User: The target is a TetR/AcrR family transcriptional regulator from Desulfovibrio: MPRPSRKIAIMQAAARLFAAKGYNAVSVRDIAAEMELTPASLYYYFPDKETLYRQTLVMVFTGVQSAFKAPQGTTGIEKMECLIRNVVTYCCGNPIFTRLLLRELNEGLEERLHFLADSVFATLHENFIKILAQYGIRDTERIMESIESSLIGYLQLSRVSHSLRHYAGHPLTAAVIAERICAQIRRELQP

The starting design is a 65-residue minibinder: MSEREREKQEEAERLMARADKAMAEILRISAMGDGERLSPENRKRMKELAAEYHELFQRMLALMQ

Structure prediction before any mutation:
């Protein structure tokens, strides 16, 4: 039986390498070397690179659910804003998560995007919508789409924002991103 | 401490085994699609398996802390 702690460590090393270099530039040998394993030992855990990559992505993307815990606030809108801040903080504080997400959204093969949609994204999306509904937020599908598109846009911009904003402004911190998204959503929720 | 740690390790191993089983089925169903969208039945099963995997993995990580 493969040891669970070793399997997780292999996926964590794979996540670092895939985030840094992209899928095509990383080999099973690279990951095995990082773990001080032979390639044969790594194949004992994962039959091929695509399988390792898909499992790694599911593991990494499910991690954002730790940010879904019960937020602070007295009103539904306050609870939603806390939840948005928690998610933004998670993404900004977990660059491997963010880099892999953006790589797949921008460059992912159609087959892998369908796999991710079915195996992890739909579940995350639905869980977030259920939480918003529990807080009394109406029109949850539209609101969630607004949150998602704004977050992705800010995460993409943050990759270059220091260079752009250094010459013209300030960097997009987690706090700035969260406030801008919350302000936008508050306006969208006004009757 | 070492006894409680052993019990946490054993439970984490049981959770990982169940998560691996769910993941194996997720991967099998995905391979049936071969670049096309899954049938409604397989999408529903995929959703159930993904939810199971997420729950098991989170419980396992909590024990490893």
């Amino acid at each position: 039986m493969p040891r669970p702690s070793r399997k997780i460590a292999i996926m964590q090393a794979a996540a670092r390498l895939f985030a840094a270099k992209g899928y095509n530039a990383v080999s099973v040998r690279d990951i095995a070397a990082e773990m001080e394993l032979t390639p044969a030992s790594l194949y004992y855990y994962f039959p091929d690179k695509e399988t390792l990559y898909r499992q790694t992505l599911v593991m990494v993307f499910t991690g954002v659910q730790s940010a879904f815990k019960a937020p602070q606030g007295t009103t539904g809108i306050e609870k939603m804003e806390c939840l948005i801040r928690n998610v933004v903080t998670y993404c900004c504080g977990n660059p491997i998560f963010t880099r892999l997400l953006l790589r797949e959204l921008n460059e992912g093969l159609e087959e892998r995007l369908h796999f991710l949609a079915d195996s992890v994204f739909a579940t995350l999306h639905e869980n977030f919508i259920k939480i918003l509904a529990q807080y009394g937020i109406r029109d949850t599908e539209r609101i969630m789409e607004s949150i998602e598109s704004s977050l992705i846009g800010y995460l993409q911009l943050s990759r270059v924002s220091h260079s752009l904003r250094h010459y013209a402004g300030h960097p997009l911190t987690a706090a700035v991103i969260a406030e801008r998204i919350c302000a936008q959503i508050r306006r969208e929720l006004q009757p | 401490m070492s006894e409680r740690e052993r019990e946490k390790q054993e439970e984490a191993e049981r959770l990982m085994a169940r998560a691996d089983k769910a993941m194996a089925e997720i991967l099998r169903i995905s391979a049936m699609g071969d670049g096309e969208r899954l049938s409604p039945e397989n999408r529903k099963r995929m959703k159930e398996l993904a939810a199971e995997y997420h729950e098991l993995f989170q419980r396992m990580l909590a024990l490893m802390q």

Where do they meet?

Expert: The binder lays two helices and their connecting loop across a mostly helical site. This includes target P4, K7 and I8, a stretch from R54 to S66, and H114, F115, D118 and S119. Every structure and outcome here is computed, with no binding measured. Each candidate is compared with the parent, the best design so far.

User: What does R37N do in the binder's loop?

Expert: It ranks about the same. Neither arginine nor asparagine keeps in touch with the target, so the lost charge had no lasting partner there. The parent keeps R37.

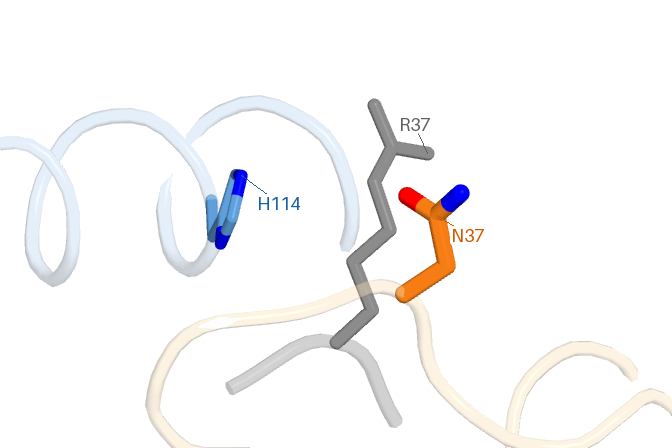
R37N near target H114, with the old side chain gray, the new one orange and target residues blue. Only one of the repeated predictions is pictured each time, with dashes for its possible hydrogen bonds; the text follows the consensus of the predictions, so the two can differ.

User: What about A50I, in the second helix?

Expert: This is a better predicted binder, and it becomes the parent. Alanine rests against target S119, while isoleucine also reaches T62 and Q65. The larger, branched side chain probably fills space between these target helices. The pose shifts too: binder I26 gains target V58, M46 moves from target D118 to F115, and the backbone of binder E36 hydrogen-bonds to H114, while binder L27 and S30 draw away from F115.

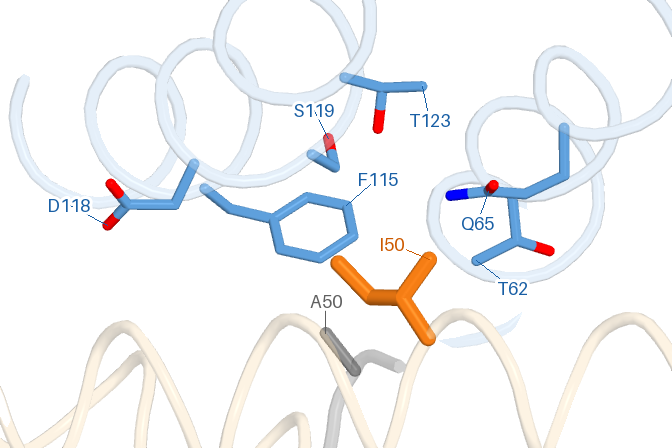
A50I with target T62, Q65 and S119.

User: And L61M, near the end of that helix?

Expert: The predicted effect is neutral. Leucine only grazes target I8 and Q12, and methionine only Q12. Neither hydrophobic side chain contributes much from this edge, and L61 stays.

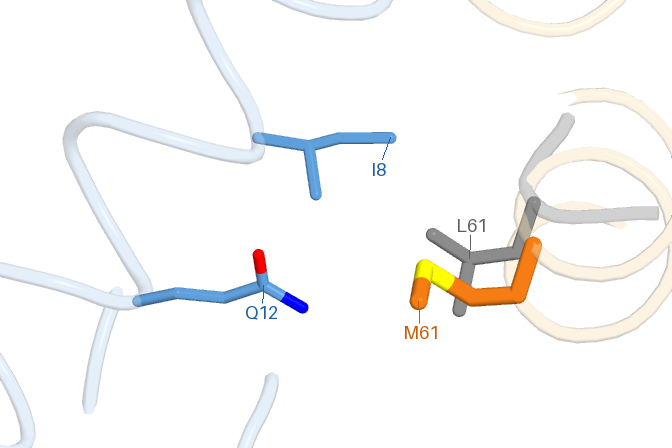
L61M beside target I8 and Q12.

User: How does I50K fare?

Expert: It brings a large predicted loss. Lysine still meets target T62 and S119, but trades Q65 for F115. Binder M46 loses F115, Y53 loses T62, and H54 loses its hydrogen bond to target S66. A charged group is probably costly in this enclosed spot, where it would shed water without gaining a salt bridge. I50 is kept.

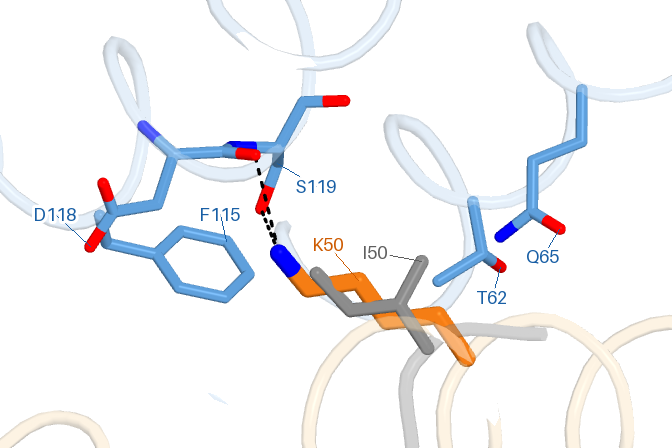
I50K among target T62, Q65, F115 and S119.

User: What happens with S30H, in the first helix?

Expert: The ranking hardly moves. Serine brushes target E111 and F115, whereas the histidine ring lies against H114, F115 and D118. However, binder M46 loses F115 and the E36 hydrogen bond disappears, which may cancel the added contact. S30 remains.

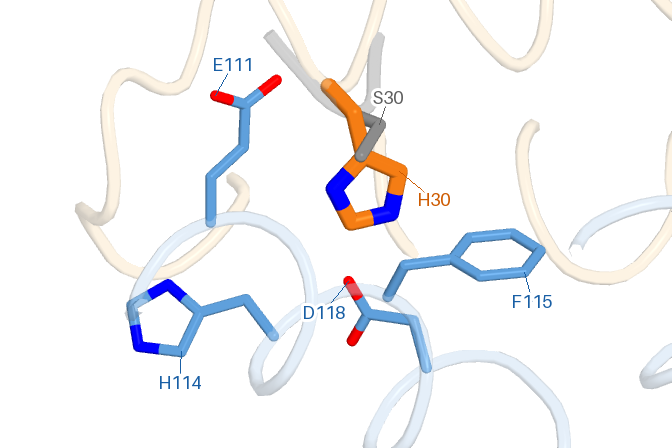
S30H with target E111, H114, F115 and D118.

User: What about M23R, in the middle of that helix?

Expert: It is a poorer predicted binder. Arginine preserves methionine's contacts with target Q55 and V58, adds M11 and hydrogen-bonds to Q55. It also brings a positive charge close to target K7, and that repulsion plausibly outweighs the additions. The parent keeps M23.

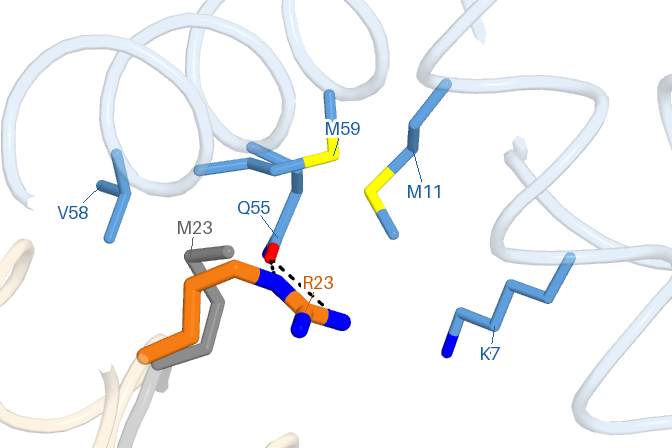
M23R with target K7, M11, Q55 and V58.

User: And M23E?

Expert: That ranks level with the parent, so methionine stays. Glutamate still lies against target Q55 and V58. Its tolerance suggests that arginine's trouble is the sign of its charge or its length, rather than polarity itself.

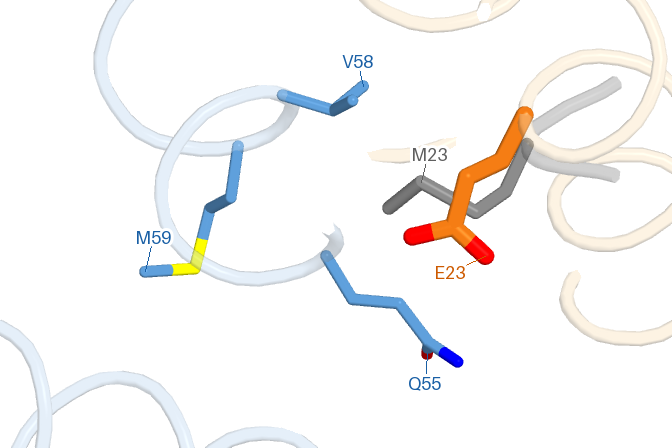
M23E beside target Q55, V58 and M59.

User: What does A12S do, earlier in the first helix?

Expert: There is no clear predicted gain or loss. Serine, like alanine, just skims target P4, and a hydroxyl offers little to a proline ring. The replacement is not carried forward.

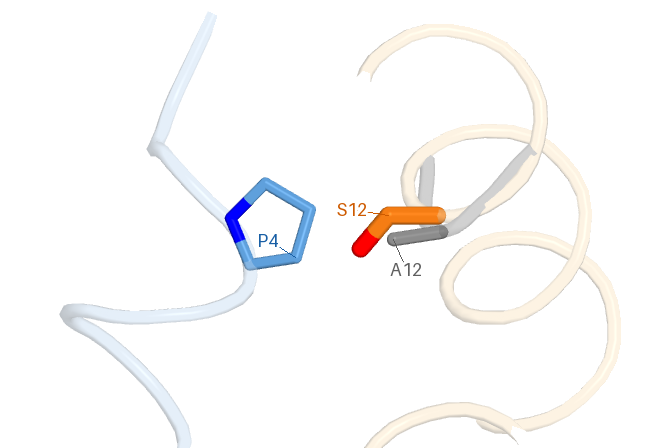
A12S next to target P4.

User: How about R43N, early in the second helix?

Expert: The predicted effect is negative. Arginine lightly touches target D118, while the shorter, neutral asparagine has no lasting partner. Losing a positive charge near that aspartate may be the cause, though the original contact is faint and others shift too. R43 is retained.

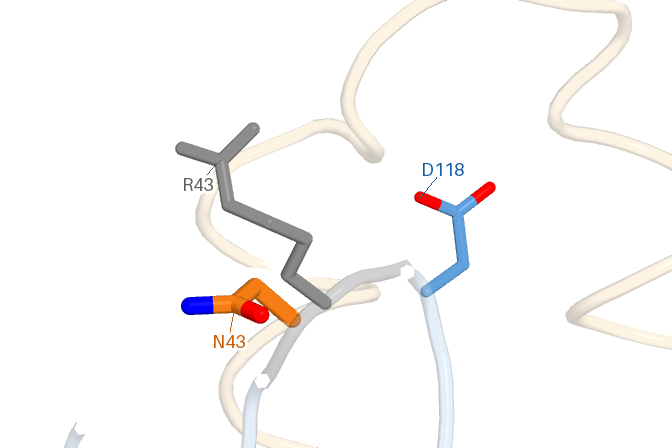
R43N near target D118.

User: What comes of G35Y, in the loop?

Expert: This candidate ranks worse. Glycine's backbone hydrogen-bonds to target H114. Tyrosine leans on H114 instead, and the backbone bonds from both binder positions 35 and 36 are gone. Glycine allows turns that other residues find strained, so tyrosine may disturb the loop. G35 stays.

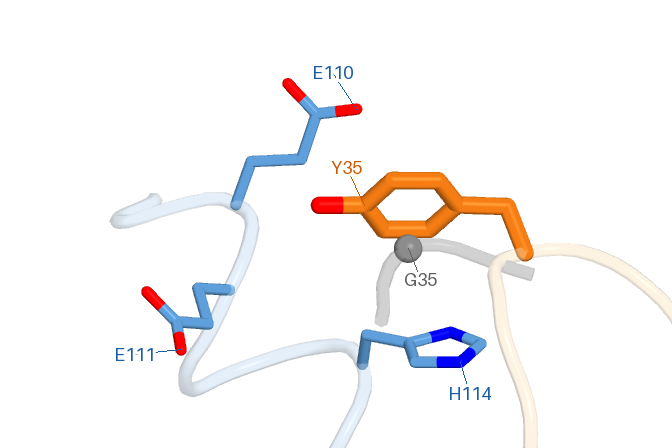
G35Y with target E110, E111 and H114.

User: And H54D, in the second helix?

Expert: The prediction is essentially unchanged. Histidine hydrogen-bonds to the target's T62 backbone and to S66, and touches G63, Q65 and S66. Aspartate keeps only Q65. The contacts don't explain why so much can go at no apparent cost. The parent retains H54.

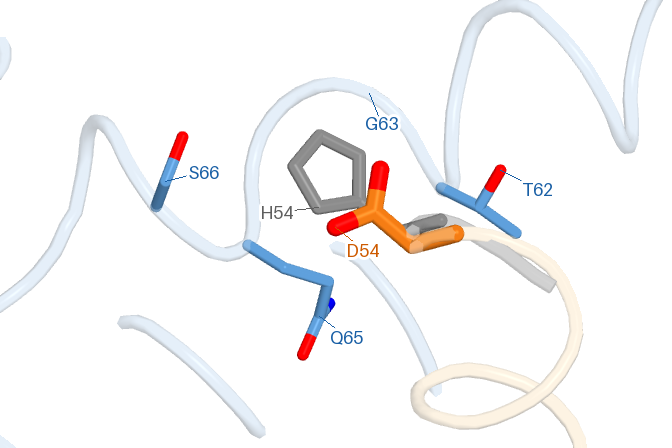
H54D with target T62, G63, Q65 and S66.

User: What about its neighbor, Y53L?

Expert: The result is a predicted loss. Tyrosine spreads over target V58, M59 and T62, while leucine only just reaches V58. The shorter side chain probably leaves this largely nonpolar patch poorly covered, and Y53 is kept.

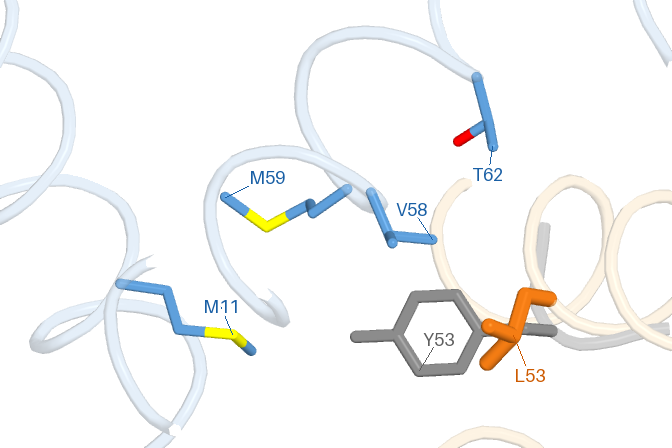
Y53L with target V58, M59 and T62.

User: How does A12L compare?

Expert: It ranks better and becomes the parent, carrying I50 with it. Where alanine skims target P4, leucine sits firmly against the ring. Since serine made no difference, nonpolar reach is the likely benefit. Binder S30 also settles against target F115. The E36 hydrogen bond to H114 is lost, so that bond appears dispensable.

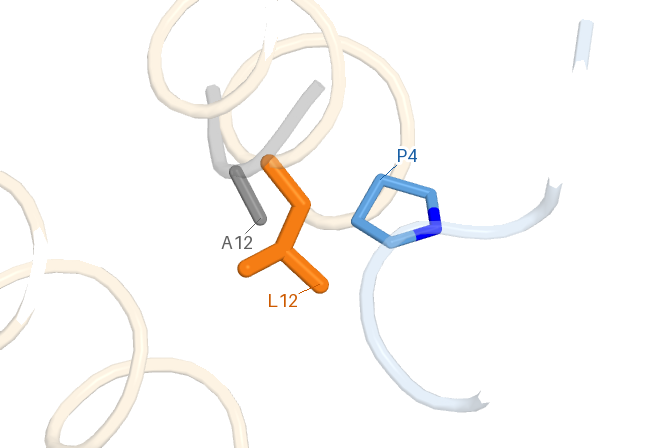
A12L next to target P4.

User: What does L27W do in the first helix?

Expert: It is neither a better nor a poorer predicted binder. Tryptophan keeps leucine's contacts with target R54 and V58 and adds R112 and F115. Meanwhile binder S30 loses F115, L38 loses D118, and H54 loses its bond to S66. The big ring seems to redistribute contact without improving the fit, so L27 stays.

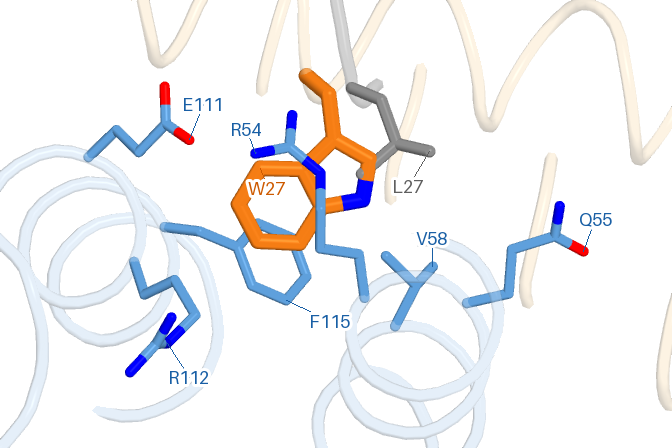
L27W with target R54, V58, R112 and F115.

User: And D34E, in the loop?

Expert: Its predicted effect is negligible. Aspartate has no persistent contact, and glutamate, with the same charge and one more carbon, merely brushes target H114. D34 remains.

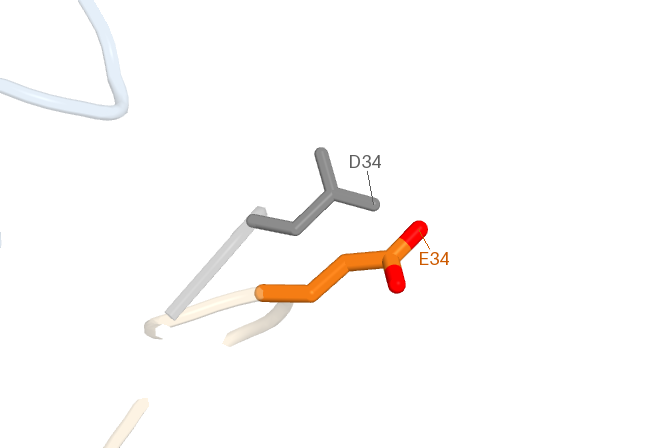
D34E, with no target residue close enough to be drawn.

User: What about A51S, in the second helix?

Expert: It ties with the parent. Neither small side chain engages the target, even though the position adjoins binder I50. Alanine is kept.

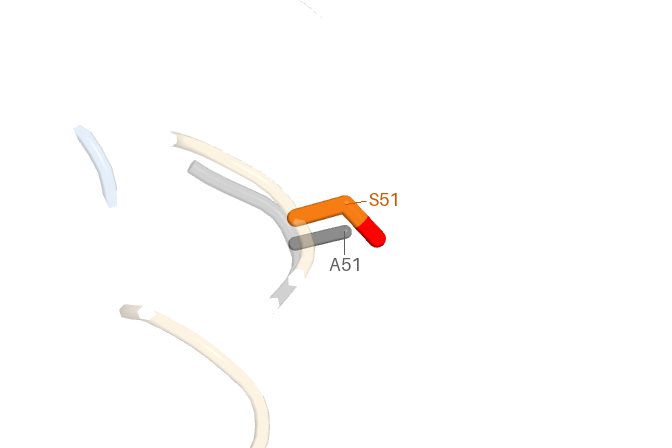
A51S, with no target residue near enough to show.

User: How does Y53M fare?

Expert: It ranks about the same, and tyrosine stays. Methionine gives up target M59 but holds V58 and T62, while binder F57 moves from target I8 to M11. Taken with leucine's result, this suggests that reaching both V58 and T62 matters more than having an aromatic ring.

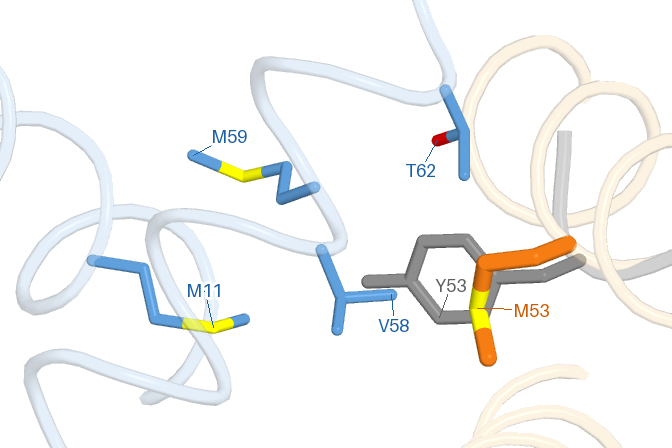
Y53M with target M11, V58, M59 and T62.

User: Which design is best overall, and what does this target want?

Expert: The best carries A50I and A12L. It ranks far better than the start, with a confidently predicted interface: MSEREREKQEELERLMARADKAMAEILRISAMGDGERLSPENRKRMKELIAEYHELFQRMLALMQ

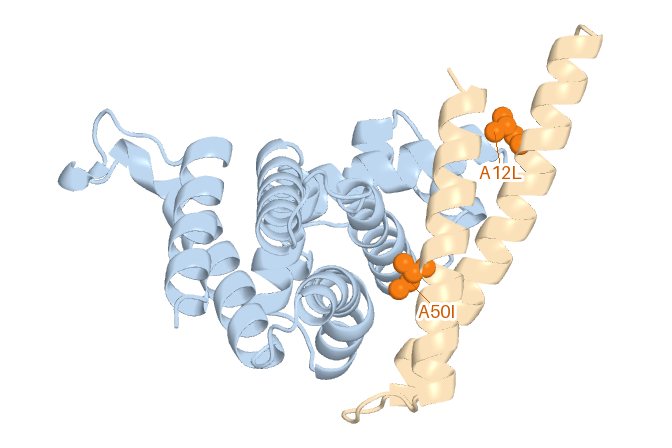
The whole final complex, with the target pale blue, the binder pale orange and the side chains that differ from the start as orange spheres.

The predictions favor hydrophobic side chains with enough reach at three binder positions: isoleucine at 50 against target T62, Q65 and S119, leucine at 12 against P4, and tyrosine or methionine at 53 across V58 and T62. They also favor keeping glycine at 35, whose backbone bonds to target H114, and arginine at 43, which forms a salt bridge with D118 in the final model.

Around these, binder M16, F57, M60 and M64 cover target I8, binder I26 and M46 meet F115, and binder D20 pairs with K7. None of those was replaced, so their importance is inferred from structure alone.

The predictions argue against lysine at 50, arginine at 23 near target K7, leucine at 53, asparagine at 43 and tyrosine at 35. Extra bulk at 27 or 30 adds contacts without a predicted gain, and the replacements tried at the peripheral positions 34, 37, 51 and 61 make little difference.